# Antibody edits at the interface with ribosomal protein uS10

The target is the bacterial small ribosomal subunit protein uS10.

Target sequence: MEKIRVKVFSYDYRLLEESVKTIMAQLSHKGIVITGPIILPTKRKLYTVLRSPHADKKSREQFETKIHKRMIEIKNPTKEVMNILRDISLPAGIDITVKDLSQ

Starting antibody Fv: VH: QITLKESGPTLVKPTQTLTLTCTFSGFSSSSGATAISWIRQPPGKALEWLALIYLDDLKGNNPSLKSRLTVTKDTSKNQVVLTMTNMDPVDTATYYCAREYGFDEFDYWGQGTLVTVSS VL: DIQMTQSPSSLSTSVGDRVTITCRASQGIINTLAWYQQKPGKAPKLLIYEASNLESGVASRFSGSGSGTDFTFTISSLQPEDVATYFCQQYKILPYTFGQGTKLEIK

All structures and effects described here come from computational prediction of the binding interface, not from measurement.

## The paratope around Arg5 and Lys99

The first candidate, H:Y54N, is predicted to weaken binding greatly. (H: and L: mark the antibody's heavy and light chains, each numbered sequentially; target residues have no prefix.) In CDR-H2, H:Tyr54 lies against Arg5 and Leu101 and hydrogen-bonds to Lys99. The asparagine variant yields no reliable complex, plausibly because a short amide cannot replace the ring's broad surface. The starting design remains the parent, the best design so far.

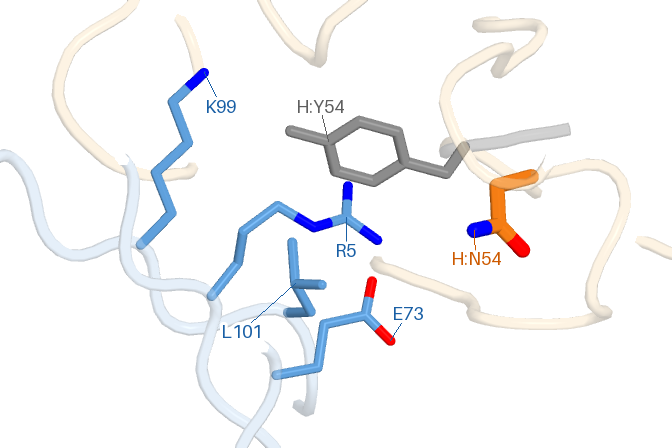
H:Y54N beside target Arg5, Glu73, Lys99 and Leu101, with the old side chain gray, the new one orange and target residues blue. The close-ups each come from a single predicted structure, whose polar contacts are dashed; the text follows the consensus of the predictions, so the two can differ.

With L:K92H, computed binding is essentially unchanged. The CDR-L3 lysine only grazes Ile96 through Val98, whereas histidine rests on Thr97. Elsewhere H:Phe103 gains packing while H:Asp104 loses its salt bridge to Lys99, changes that may offset each other. The edit is not kept.

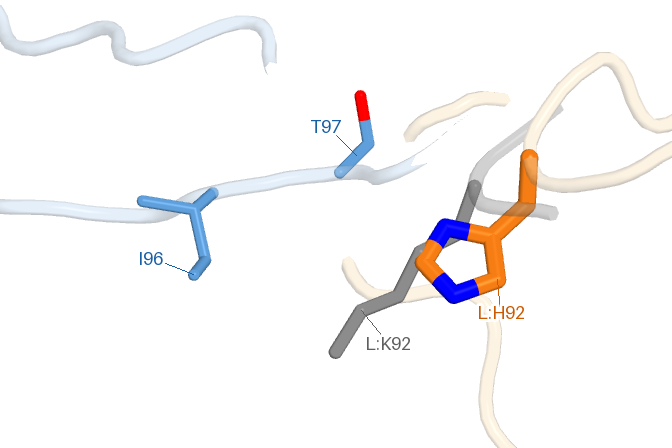
L:K92H with target Ile96 and Thr97.

H:I36V comes out level with the parent in the prediction and is also left behind. Neither side chain at this CDR-H1 position keeps a contact with the target, so the lost methyl group probably matters little.

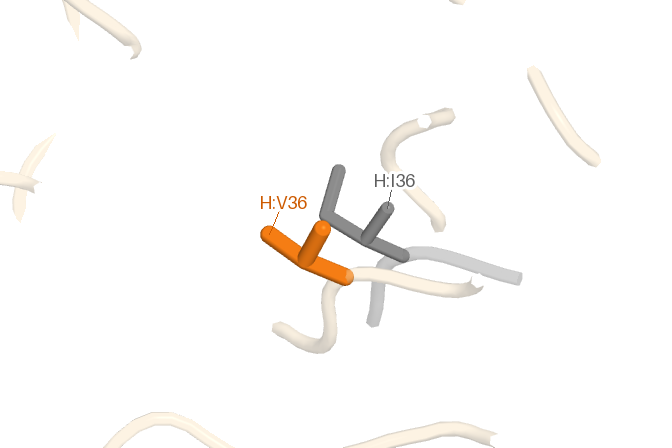
H:I36V, with no target residue near enough to draw.

The pair H:G60A/H:F103M is predicted to strengthen binding greatly. In CDR-H3, H:Phe103 rests on Pro41 and Lys69; methionine instead lies among Arg5, Lys7, Leu40, Met71 and Lys99, with backbone hydrogen bonds to Lys7 and Lys99. Its flexible chain may fit better between hydrophobic residues and the aliphatic stems of basic ones. Next door, H:Asp104 exchanges Lys99 for Lys69 as a salt-bridge partner. H:Ala60 in CDR-H2, like the glycine before it, only brushes the target. The contacts thus point to H:103, although neither edit is tested alone. Both pass into the new parent.

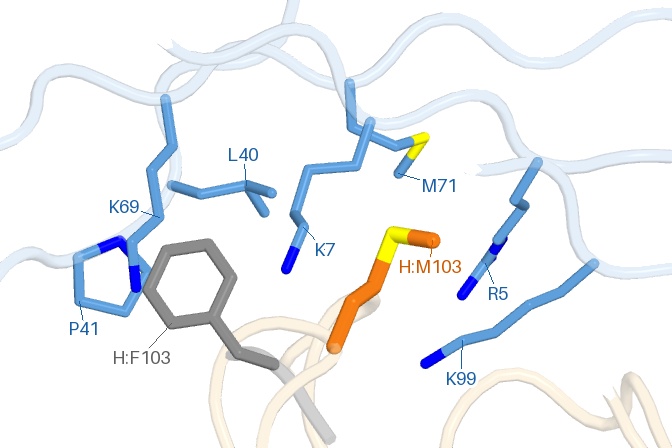
H:F103M among target Arg5, Lys7, Leu40, Pro41, Lys69, Met71 and Lys99.

## CDR-L1 near Phe9 and Ile67

L:N31S is expected to help, and it is carried forward. The asparagine skims Phe9 and Ile67, while serine makes no lasting contact and L:Glu50 now settles against Ile67. The smaller residue may give CDR-L2 room to approach, which would make the benefit indirect.

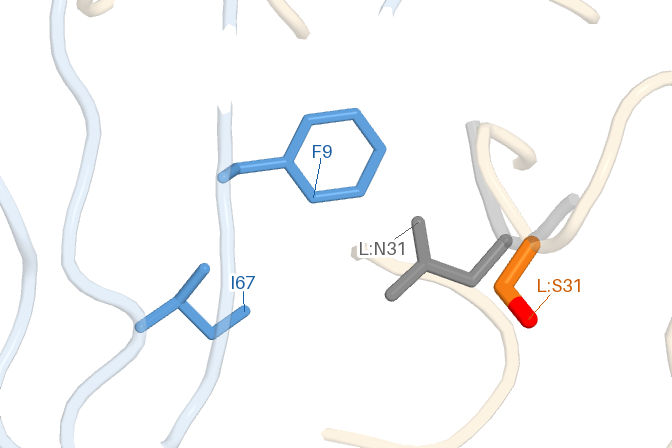
L:N31S near target Phe9 and Ile67.

## CDR-H2 at the terminal strands, and the surrounding loops

H:A33N/H:K59T leaves predicted binding where it was, and the parent stands. At H:33 in CDR-H1, alanine and asparagine both touch Pro41. H:59 pairs with Ser102 through a hydrogen bond between backbones, which threonine offers as readily as lysine.

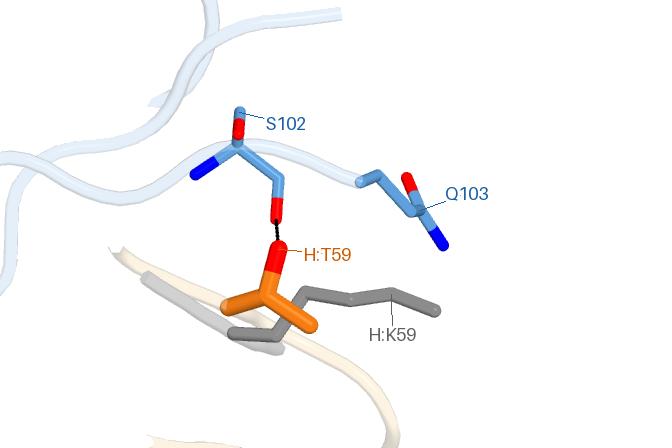
H:K59T beside target Ser102 and Gln103.

Computed binding goes up with H:L58G, which becomes the parent. Leucine lies against Lys3, Arg5, Leu101 and Gln103, and glycine gives up nearly all of this. In return, neighboring H:Asp57 forms a salt bridge with Lys3 and backbone hydrogen bonds to Lys3 and Arg5. H:Asp56 also no longer sits near the like-charged Glu73, although H:Gly32 loses its backbone bond to Arg5. Glycine's small size or backbone freedom probably lets the loop adopt a polar arrangement worth more than the lost packing.

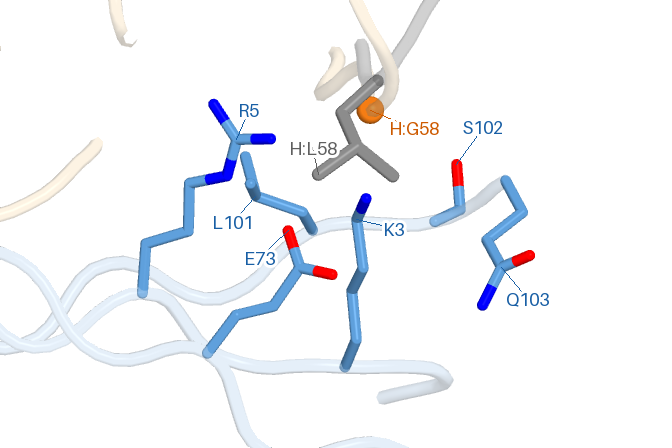
H:L58G with target Lys3, Arg5, Glu73 and Leu101 through Gln103.

H:D104V/L:K92Y comes out far behind in the prediction and is discarded. In the parent, H:Asp104 bridges to Lys7 and Lys69, and L:Lys92 leans on Thr97. The candidate cannot be placed on the target with confidence, so its contacts are unknown. Removing the acid from between these lysines is a likely cause, but the bulky tyrosine may share the blame.

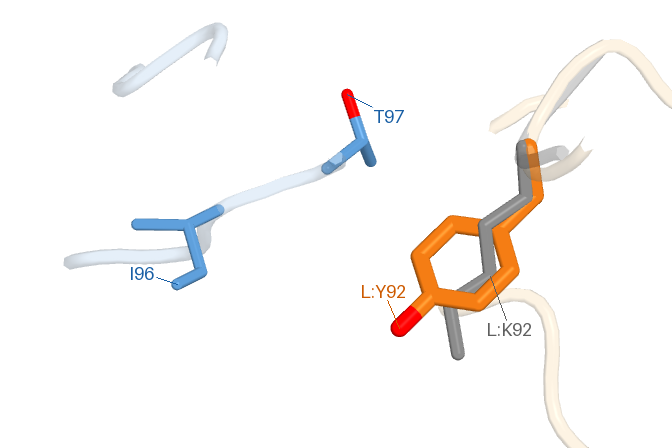
L:K92Y laid onto the parent's pose, with target Ile96 and Thr97.

H:G58E is expected to hurt, so glycine stays. Glutamate recovers packing against Lys3, Arg5 and Leu101 and makes its own salt bridge to Lys3. However, H:Asp57 loses its bonds to Lys3 and Arg5, and both H:Glu58 and H:Asp56 lie close to Glu73. The new ion pair appears merely to replace an existing one while crowding negative charges together.

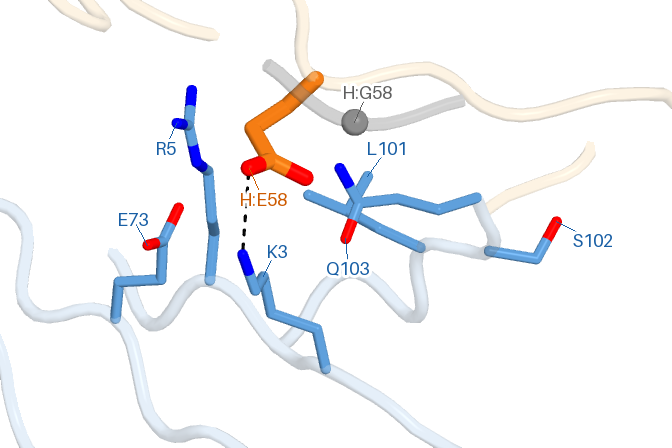
H:G58E near target Lys3, Arg5, Glu73 and Leu101.

For H:A33V/L:I30S, the prediction shows no clear change, and neither edit is retained. H:Val33 makes firmer contact with Leu40 than alanine does. In CDR-L1, isoleucine's packing against Phe9 and Asp95 gives way to a serine hydrogen bond with Asp95, while L:Lys92 gains a salt bridge to Asp95 and a bond to the Ile96 backbone. These gains may roughly repay the lost nonpolar contact.

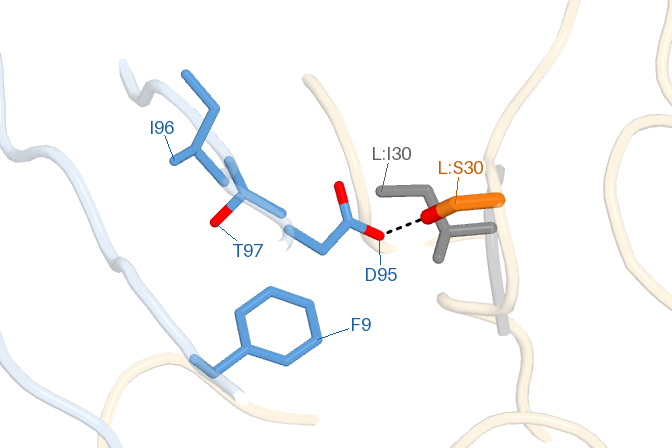
L:I30S with target Phe9, Asp95, Ile96 and Thr97.

With H:G58Y, computed binding goes down, and the parent is unchanged. The ring lies against Lys3, Leu101 and Gln103, but H:Asp57 again lets go of Lys3 and Arg5, and H:Asp56 again approaches Glu73. Leucine, glutamate and tyrosine share this pattern despite their different chemistry, suggesting that a sizable side chain here obstructs the loop's more favorable arrangement.

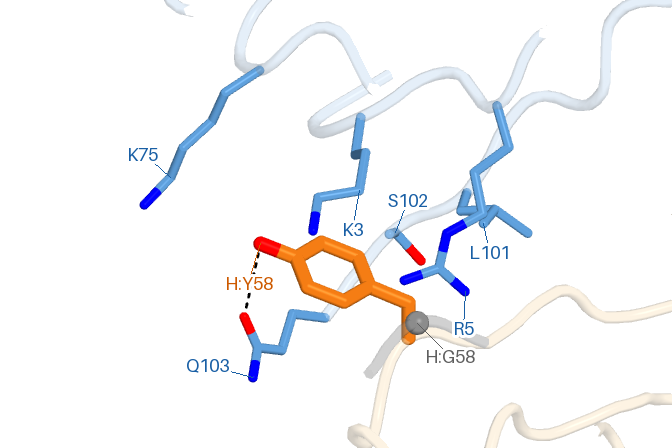
H:G58Y near target Lys3, Arg5, Lys75, Leu101 and Gln103.

## CDR-H3 and its flanking contacts

H:Y101N/L:L54E is predicted to be about neutral and is not adopted. Asparagine preserves the tyrosine's contact with Pro41. In CDR-L2, glutamate turns leucine's glancing contact with Lys45 into a salt bridge, but the bridge from H:Glu100 to Lys99 disappears, perhaps cancelling the gain.

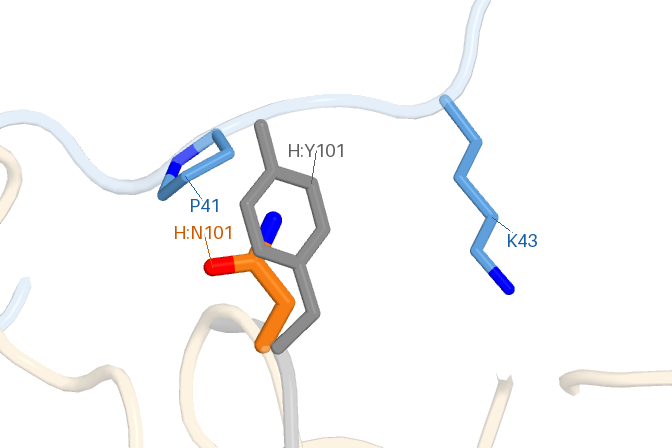
H:Y101N beside target Pro41 and Lys43.

Computed binding holds steady with H:Y54F, and the parent keeps tyrosine. Phenylalanine covers Arg5 and Leu101 in the same way, though H:Glu100 loses its bridge to Lys99. In this parent the tyrosine already lacks its initial hydrogen bond to Lys99, so the ring seems to matter more than the hydroxyl.

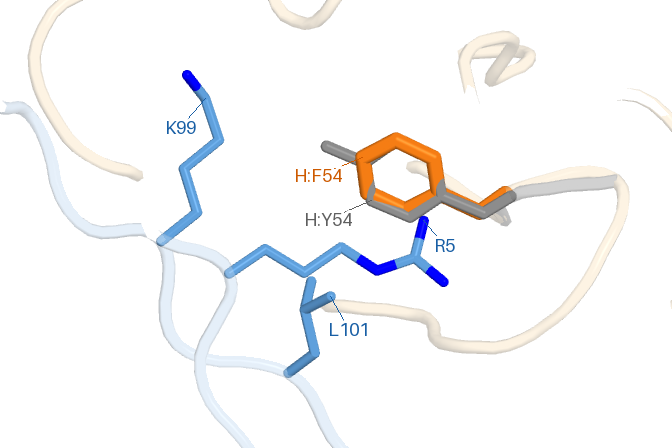
H:Y54F with target Arg5, Lys99 and Leu101.

H:Y54D/H:E105G is expected to hurt severely and is dropped. It removes both the ring against Arg5 and Leu101 and the salt bridge from H:Glu105 to Lys43, and no dependable bound structure emerges. The earlier asparagine result suggests that losing the ring could suffice; the cost of H:E105G cannot be separated.

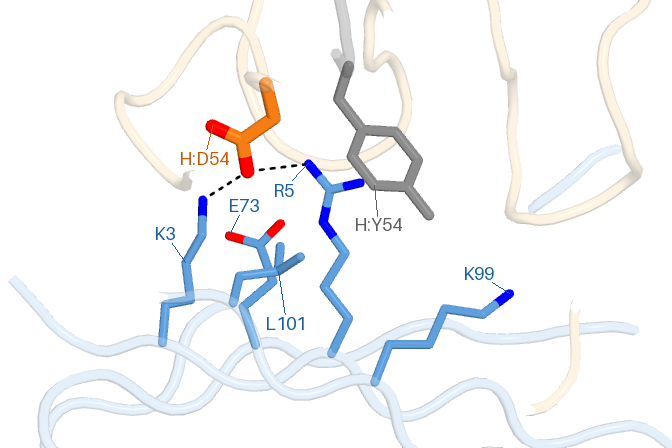
H:Y54D near target Lys3, Arg5, Glu73, Lys99 and Leu101.

H:M103L roughly ties with the parent in the prediction, so methionine remains. Leucine no longer packs against Lys99, but it keeps the backbone bond to that residue and the contacts with Arg5, Lys7, Leu40 and Met71. The site appears to accept either aliphatic chain, with no special need for sulfur.

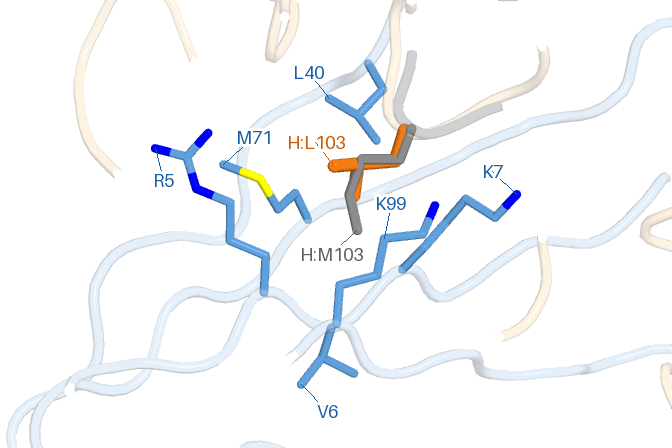
H:M103L among target Arg5, Val6, Lys7, Leu40, Met71 and Lys99.

H:F106L makes no appreciable difference to computed binding and is not kept. Neither residue holds a contact with the target. H:Tyr101 gains packing against Thr42 and Lys43 and a hydrogen bond to the Thr42 backbone; the contacts do not explain why no benefit follows.

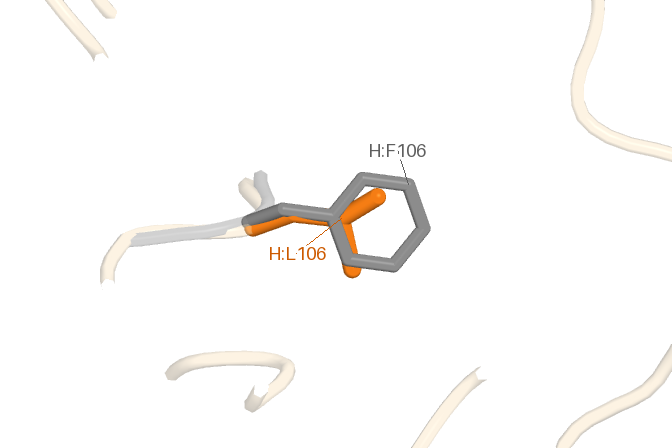
H:F106L, with no target residue within drawing range.

## The interface as a whole

The best design carries H:L58G/H:G60A/H:F103M/L:N31S. It comes out far ahead of the starting design in the prediction, with a confidently modelled interface.

Final sequence: VH: QITLKESGPTLVKPTQTLTLTCTFSGFSSSSGATAISWIRQPPGKALEWLALIYLDDGKANNPSLKSRLTVTKDTSKNQVVLTMTNMDPVDTATYYCAREYGMDEFDYWGQGTLVTVSS VL: DIQMTQSPSSLSTSVGDRVTITCRASQGIISTLAWYQQKPGKAPKLLIYEASNLESGVASRFSGSGSGTDFTFTISSLQPEDVATYFCQQYKILPYTFGQGTKLEIK

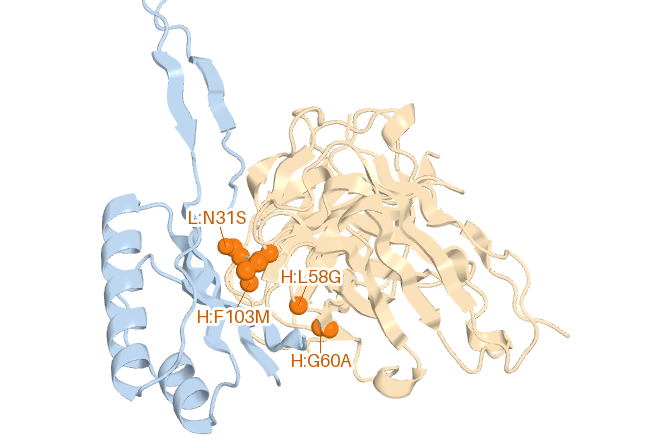
The whole final complex, with the target pale blue, the binder pale orange and side chains that differ from the start as orange spheres.

The predictions favor a binder that meets this basic face of uS10 with nonpolar packing flanked by acids. They favor an aromatic ring, tyrosine or phenylalanine, at H:54 against Arg5 and Leu101, and methionine or leucine at H:103 against Leu40, Met71 and nearby basic side chains, the latter choice seen only alongside H:Ala60. Around these anchors, H:Asp56 pairs with Arg5, H:Asp57 with Lys3, H:Glu100 with Lys99, H:Asp104 with Lys7 and Lys69, and H:Glu105 and L:Glu55 with Lys43. Small residues are preferred where they seem to let other residues engage: glycine at H:58 and serine at L:31.

The predictions argue against short polar residues at H:54, larger side chains at H:58 and further negative charge near Glu73. They also suggest caution in removing the acids at H:104 and H:105, although each is lost only together with another edit. An added contact is best judged by what it displaces elsewhere in the interface.